# Mutating a nanobody against a nematode ubiquitin-like domain

The surface this nanobody covered was a patch of strands and neighbouring loops, mixing aromatic rings with acidic side chains, on a ubiquitin-like domain-containing protein from Steinernema hermaphroditum. Every structure and binding outcome here was computed, and none was measured.

Target sequence: MFMTEQSLLLYVICLGPDNQELHARINIRCEMNYVRQEYARHFGYNPDMLTIFYKDREVGGHDTPMTLGMTGLNEELEFYTHSIGDPFE

Starting nanobody: QVQLQESGGGLVQAGGSLRLSCTYSGQTGSILRMGWFRQAPGKERETVATIRLYDGSTQYADAVKGRFTISRDNAKDTVYLEMNSLKPEDTAVYYCASEDRGDRYTSEVNWGQGTQVTVSS

The predicted pose of the binder on its target:
Amino acid sequence: MFMTEQSLLLYVICLGPDNQELHARINIRCEMNYVRQEYARHFGYNPDMLTIFYKDREVGGHDTPMTLGMTGLNEELEFYTHSIGDPFE
Amino acid sequence: QVQLQESGGGLVQAGGSLRLSCTYSGQTGSILRMGWFRQAPGKERETVATIRLYDGSTQYADAVKGRFTISRDNAKDTVYLEMNSLKPEDTAVYYCASEDRGDRYTSEVNWGQGTQVTVSS
Repeated sequence: MFMTEQSLLLYVICLGPDNQELHARINIRCEMNYVRQEYARHFGYNPDMLTIFYKDREVGGHDTPMTLGMTGLNEELEFYTHSIGDPFE
Repeated sequence: QVQLQESGGGLVQAGGSLRLSCTYSGQTGSILRMGWFRQAPGKERETVATIRLYDGSTQYADAVKGRFTISRDNAKDTVYLEMNSLKPEDTAVYYCASEDRGDRYTSEVNWGQGTQVTVSS
């Protein structure tokens, strides 16, 4: 008996600077690097300068909704970029 | 907010070693990176070493590669700078800093008070 492998879609709200909000339906196996690239493309960021958080945890590029334990609708991802003049650049 | 406390500075002979410590407290879940920076008299503050808390990856200024090591102890909420083969040119006030998540989805930087390192000939 197979567990269904069909894409389970989650509704994800990507929150970022300047009230830039992106709503996406992604499958449970979608790697977060793809979400990062889409957010960056949509709003004109360099994807390498974006750091993603899910709740209080930083998200790696190979994380998926499954590895992050996302189970609900309207899951939120937070996208952070460097301040101008940040000495850590 | 994140609060930073440095310790471990002092006077040491050239060729010697010191270990600096930076203990962080407060909203530490917001920290993206920690770093050590230094400022010698009459010079601009410069990066010495940084560490990303997510994966422990590090970066070093060319002038300290092979001599200095940044590390962390998550159980003690402390970042270290091990300084070996010290040179008079390493004399400076050393600052710990954190890069944290900010309110507007941009990073914020918090600075320690600094600790003096003096390397004599």

Residues are numbered sequentially along each chain, without an antibody numbering scheme. All mutations were in the nanobody, and each design was compared with the baseline, the best design up to that point.

## 1. L32→I

L32, in CDR1, rested against the target's F53. With isoleucine, the modelled interface improved, and this design became the baseline. I32 touched both F53 and T51, while the nanobody's R52 gained a hydrogen bond to T51. Branching nearer the backbone may have suited this strand surface.

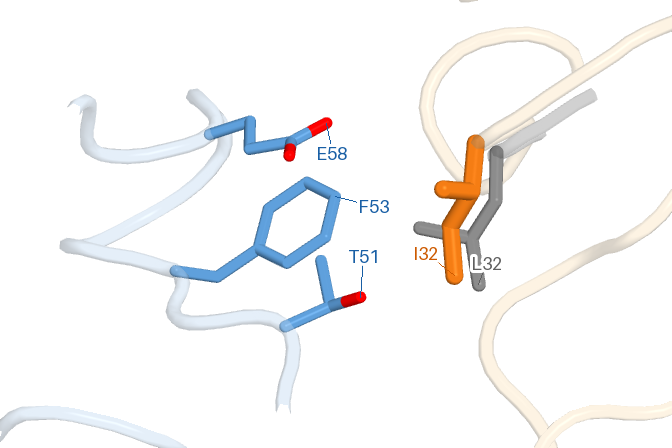
L32→I near T51, F53 and E58, with the old side chain gray, the new one orange and target residues blue. The close-ups each come from a single predicted structure, whose polar contacts are dashed; the text follows the consensus of the predictions, so the two can differ.

## 2. R33→P

R33, also in CDR1, lay against the target's F88 and hydrogen-bonded to its backbone and to H82. The proline design underperformed in silico. The pose shifted, P33 met I84, and the nanobody's F37 and T50 left F88. Proline cannot donate hydrogen bonds, which probably loosened the hold on this loop.

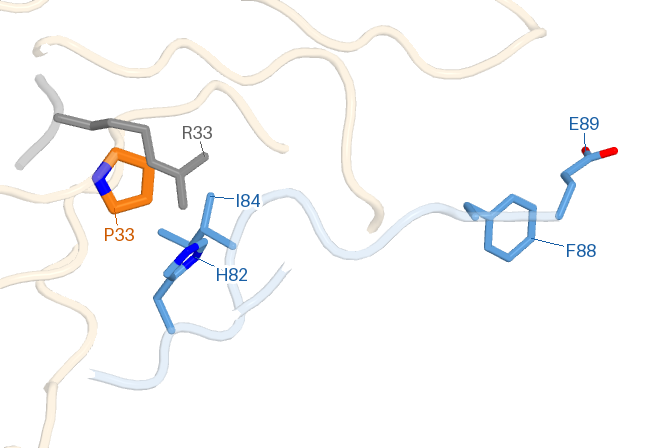
R33→P beside target residues H82, I84 and F88.

## 3. I32→Y

I32 touched the target's T51 and F53. Tyrosine left predicted affinity about the same, so isoleucine stayed. Y32 reached F53 and E58. The nanobody's R33 gained a salt bridge to E58, but its hydrogen bond to H82 went, as did R52's to T51. These changes may have cancelled out.

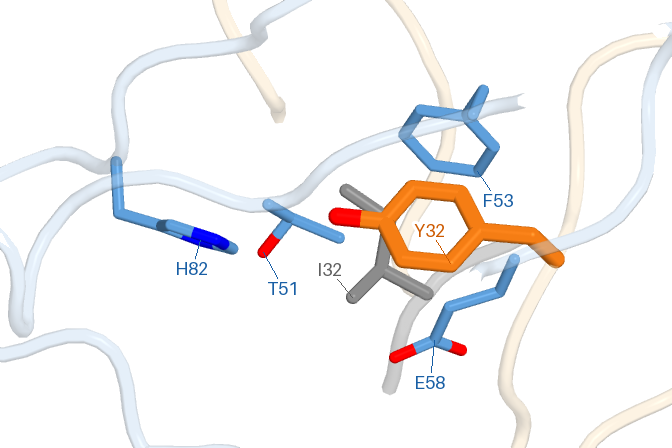
I32→Y with the target's T51, F53 and E58.

## 4. I32→P

Proline next replaced the isoleucine covering target residues T51 and F53. The modelled interaction got much weaker. P32 kept only F53, and the hydrogen bonds from R33 and R52 to the target's H82 and T51 disappeared. Tyrosine had lost those without penalty, so proline's small reach or backbone constraint was the likelier problem.

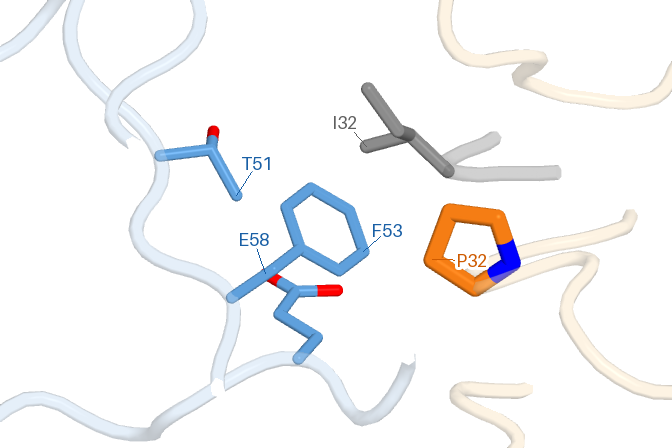
I32→P near T51 and F53 of the target.

## 5. Y54→Q

In CDR2, Y54 lay across the target's E58 and G60. Glutamine was inferior by the score. Q54 touched only E58, and the nanobody's R52 lost its bond to T51. The smaller side chain apparently covered too little of this loop.

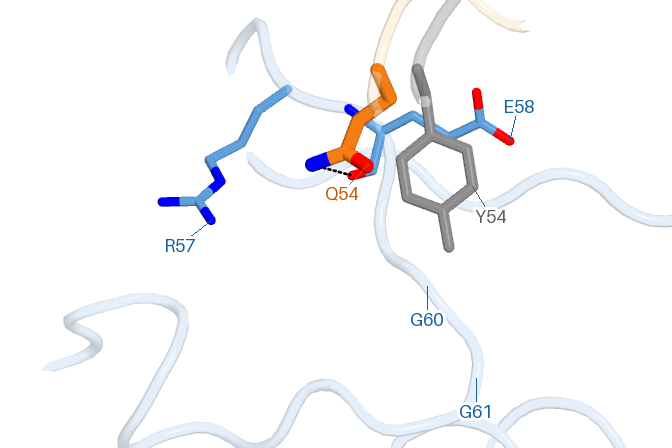
Y54→Q beside the target's E58 and G60.

## 6. G29→R + E99→I

G29, in CDR1, grazed the target's F53 and D56. E99, in CDR3, hydrogen-bonded to H82 and touched F88, close to the like-charged D86. The modelled interface deteriorated. R29 formed a salt bridge with D56 and I99 kept F88, but hydrogen bonds from positions 33, 52 and 99 vanished. Those losses may have outweighed the new charge pair, though neither mutation could be blamed alone.

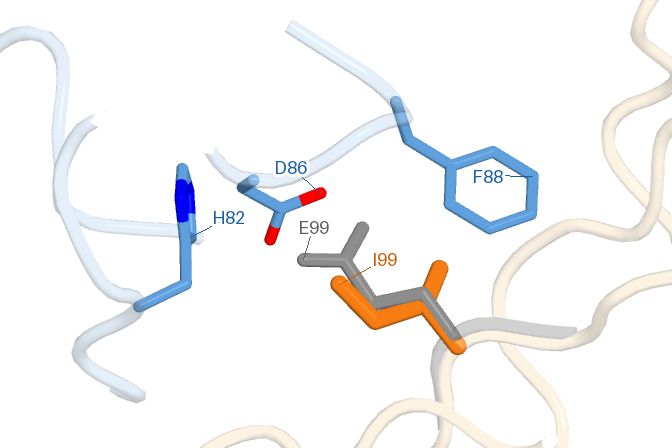
E99→I among target residues H82, D86 and F88.

## 7. T106→I

T106, in CDR3, leaned on the target's S83. Isoleucine performed about equally in silico and was not kept. It only brushed P17, Y80, T81 and S83, suggesting there was little here for a more hydrophobic side chain to grip.

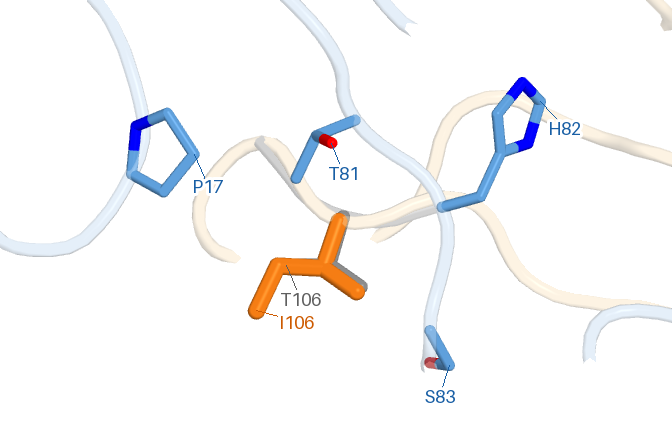
T106→I near the target's P17, T81 and S83.

## 8. Y54→R

Arginine replaced the tyrosine spanning the target's E58 and G60. Predicted affinity was essentially unchanged, and the baseline stood. R54 kept both contacts and added a salt bridge to E58. Charge pairs must pay to shed water, which may explain the lack of gain.

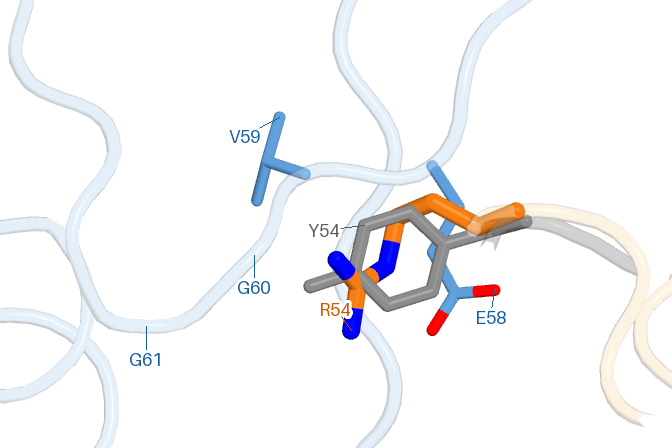
Y54→R along target residues E58, V59 and G60.

## 9. E99→Y

E99 bonded to the target's H82 and sat beside F88 and D86. With tyrosine, the design underperformed badly in silico. Y99 lay against D86 and F88, but neither it nor the nanobody's R33 bonded to H82. The bulky ring may have disturbed this polar junction.

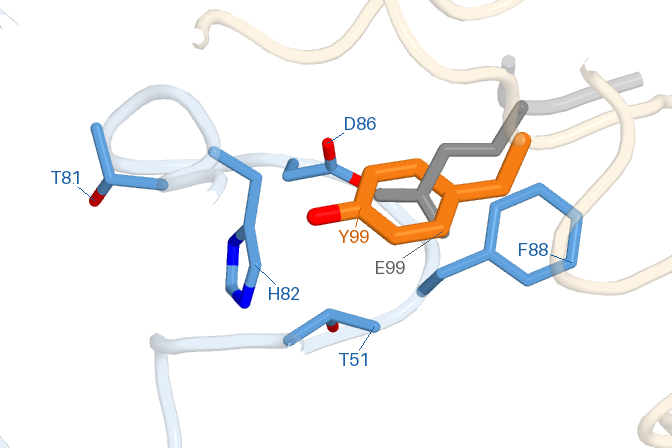
E99→Y with the target's H82, D86 and F88.

## 10. S98→Y

S98, in CDR3, made only glancing contact with the target's F88. Predicted affinity was lower with tyrosine. Y98 hardly reached F88 either, and the nanobody's R52 lost its bond to T51. The contacts offered no clear explanation.

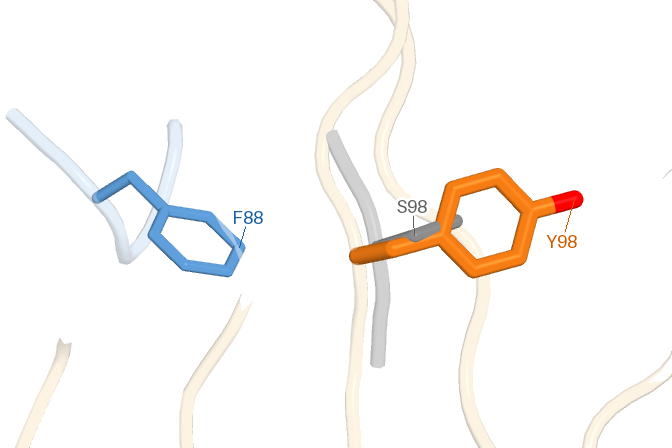
S98→Y near the target's F88.

## 11. G29→S + Y54→R

G29 skimmed the target's F53 and D56, while Y54 covered E58 and G60. The modelled interaction got stronger, and both mutations entered the baseline. S29 settled against D56, and R54 added its salt bridge to E58. Since Y54→R alone had been neutral, serine probably made the difference, either by itself or together with arginine.

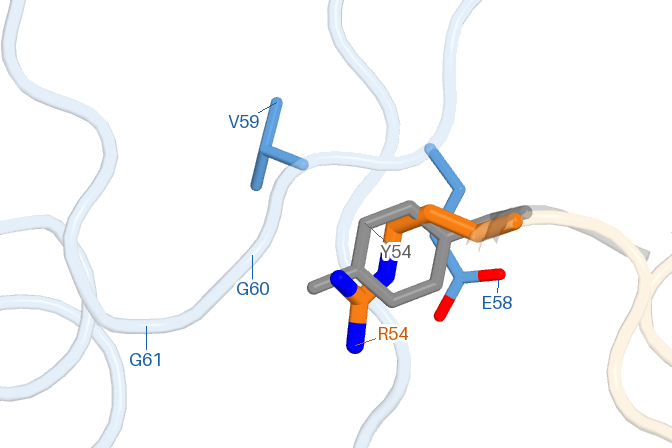
Y54→R beside E58, V59 and G60 of the target.

## 12. R33→P + E99→R

R33 and E99 both hydrogen-bonded to the target's H82 and touched F88. This design was far inferior by the score. No reliable binding pose emerged, so its contacts could not be read. R33→P had already hurt on an earlier baseline, but the pair could not show each mutation's share.

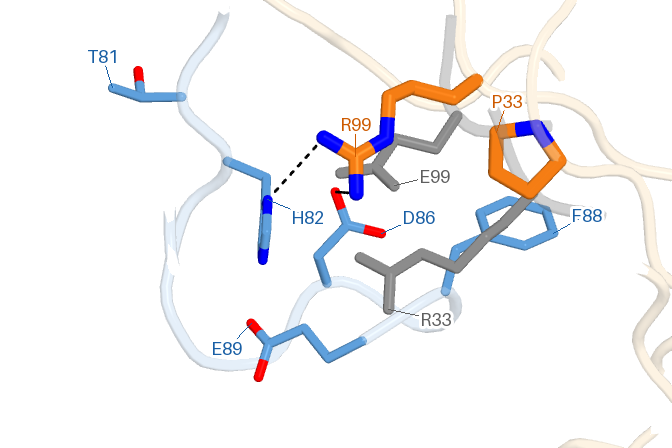
R33→P + E99→R with target residues H82, D86 and F88.

## 13. E99→R

Here arginine alone replaced the glutamate next to the target's H82, D86 and F88. Predicted affinity was much lower. Yet R99 formed salt bridges with D86 and E89 and hydrogen bonds to T51 and H82. Elsewhere, the nanobody's R33 lost its bond to the F88 backbone and R54 its salt bridge to E58. The long, positive side chain may have unsettled these other arginines.

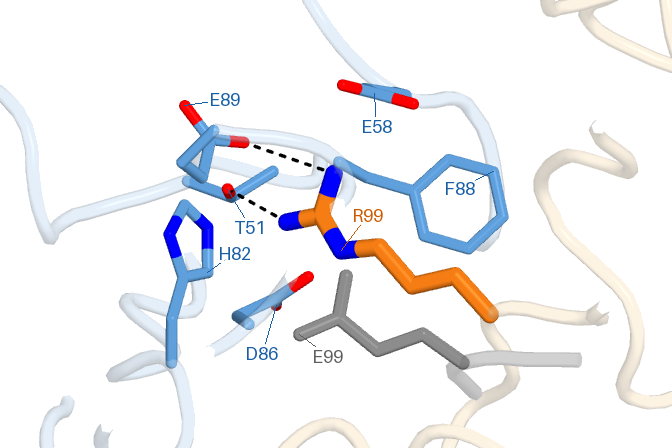
E99→R among the target's T51, H82, D86 and E89.

## 14. R33→P

This mutation returned on the newer baseline, where R33 still held the target's H82 and F88. The modelled interface deteriorated sharply. Again the pose moved and P33 met I84, while the nanobody's F37 and A97 lost F88. The repeat suggested that R33 helped seat this target loop.

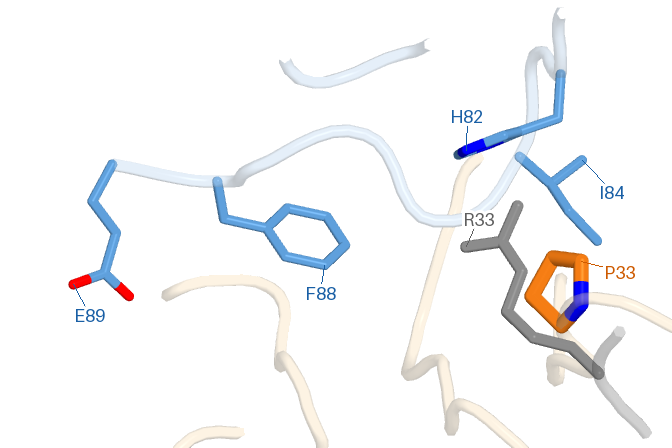
R33→P near H82, I84 and F88 of the target.

## 15. S107→T

S107, in CDR3, paired backbone to backbone with the target's T81 and hydrogen-bonded to S83 and D86. Threonine outperformed it in silico and joined the baseline. T107 still bonded to all these residues and also pressed against H82, though the neighbouring T106 left S83. Threonine keeps the hydroxyl and adds a methyl, which probably tightened the fit.

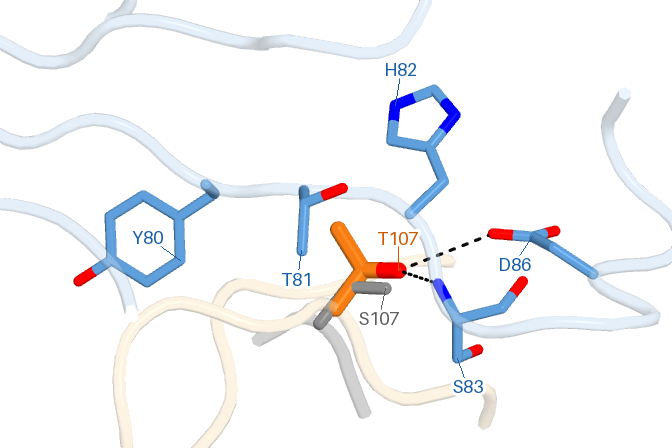
S107→T with target residues T81, H82, S83 and D86.

## 16. E99→K + Y105→P

E99 touched the target's F88 near D86. Y105, in CDR3, lay against L15, G16, P17, E78 and Y80, and paired with the T81 backbone. Predicted affinity was far lower, and no dependable pose was found. Proline removed both the ring and a backbone donor, but the charge reversal at 99 could equally have been responsible.

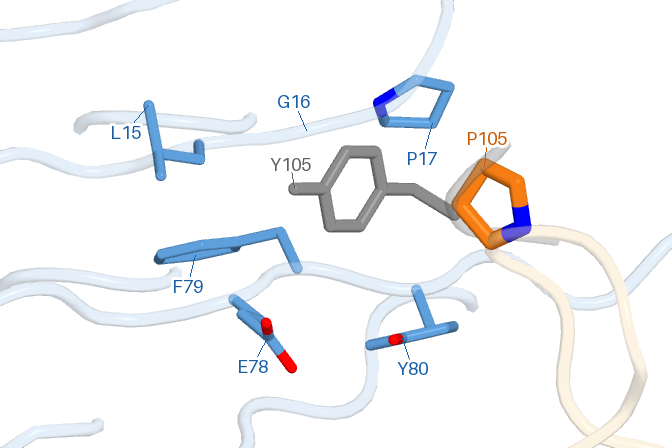
Y105→P beside the target's L15, P17, E78 and Y80.

## 17. S29→I + I32→V

S29 touched the target's D56, and I32 touched T51 and F53. The modelled interaction got weaker. Both replacements kept those partners, while the nanobody's T107 lost H82. A hydrophobic group beside an aspartate or thinner coverage of F53 might have been the cause, but the contacts did not settle it.

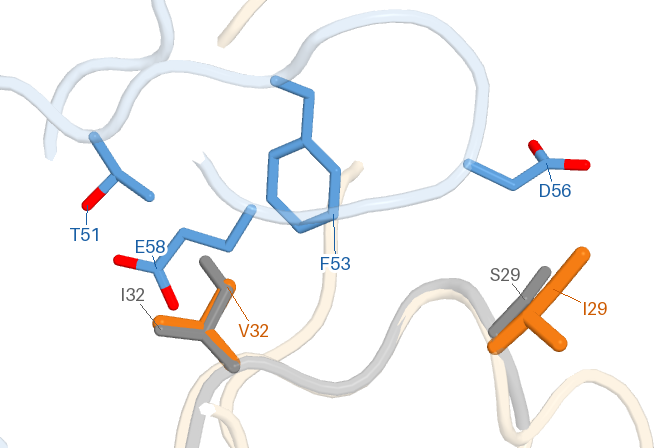
S29→I + I32→V near target residues T51, F53 and D56.

## 18. E99→P

E99 sat against the target's F88, close to D86. Proline was markedly inferior by the score and gave no trustworthy pose. Its rigid ring may have distorted CDR3, although flexible replacements had also fared poorly here.

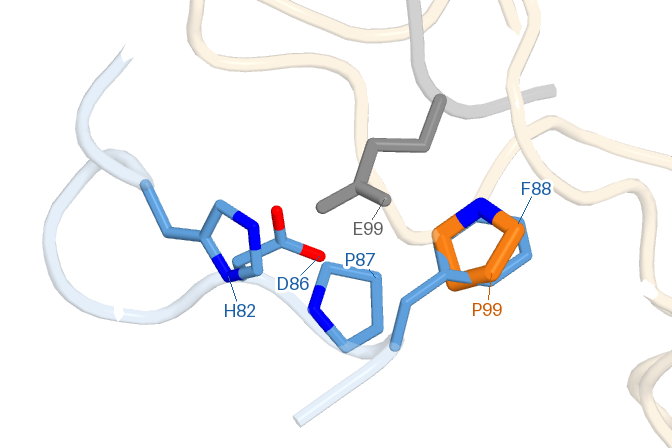
E99→P laid onto the baseline's pose, with the target's H82, D86 and F88.

## The final design

Design 15 was the best overall, carrying G29→S + L32→I + Y54→R + S107→T. It far outperformed the starting nanobody in silico, and its interface was predicted with confidence.

Final sequence: QVQLQESGGGLVQAGGSLRLSCTYSGQTSSIIRMGWFRQAPGKERETVATIRLRDGSTQYADAVKGRFTISRDNAKDTVYLEMNSLKPEDTAVYYCASEDRGDRYTTEVNWGQGTQVTVSS

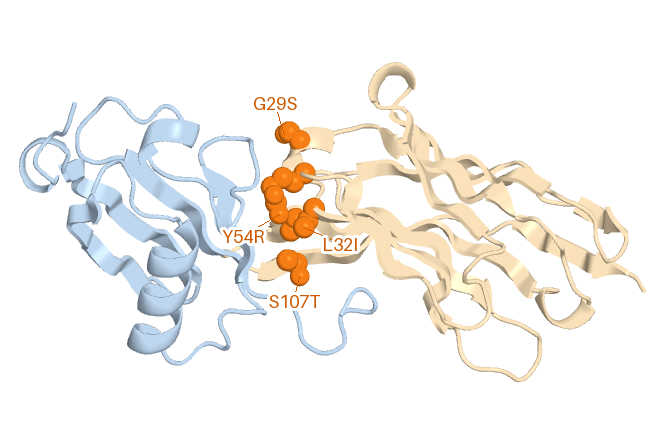
The final complex, with the target pale blue, the nanobody pale orange and the mutated side chains as orange spheres.

## What this target wants

The predictions favored a binder that enclosed the target's P87 and F88, here using R33, F37, T50, A97, E99, V109 and W111. Arginine at 33 and glutamate at 99 looked worth preserving. Every design that replaced E99 scored lower, despite its apparent charge clash with D86.

Along the target's strands, Y105 and T107 paired with the T81 backbone, with Y105 providing broad aromatic contact and T107 a hydroxyl plus a methyl. The nanobody's R101 and R52 supplied positive charge to the target's D56, E78 and E58, though neither was varied.

The models also favored isoleucine or tyrosine at 32, over the target's F53, and tyrosine or arginine at 54, spanning E58 and G60. Small, polar serine suited position 29 when paired with R54. The predictions argued against proline at 32, 33 or 99, glutamine at 54, tyrosine at 98, and assuming that an extra salt bridge means a better design.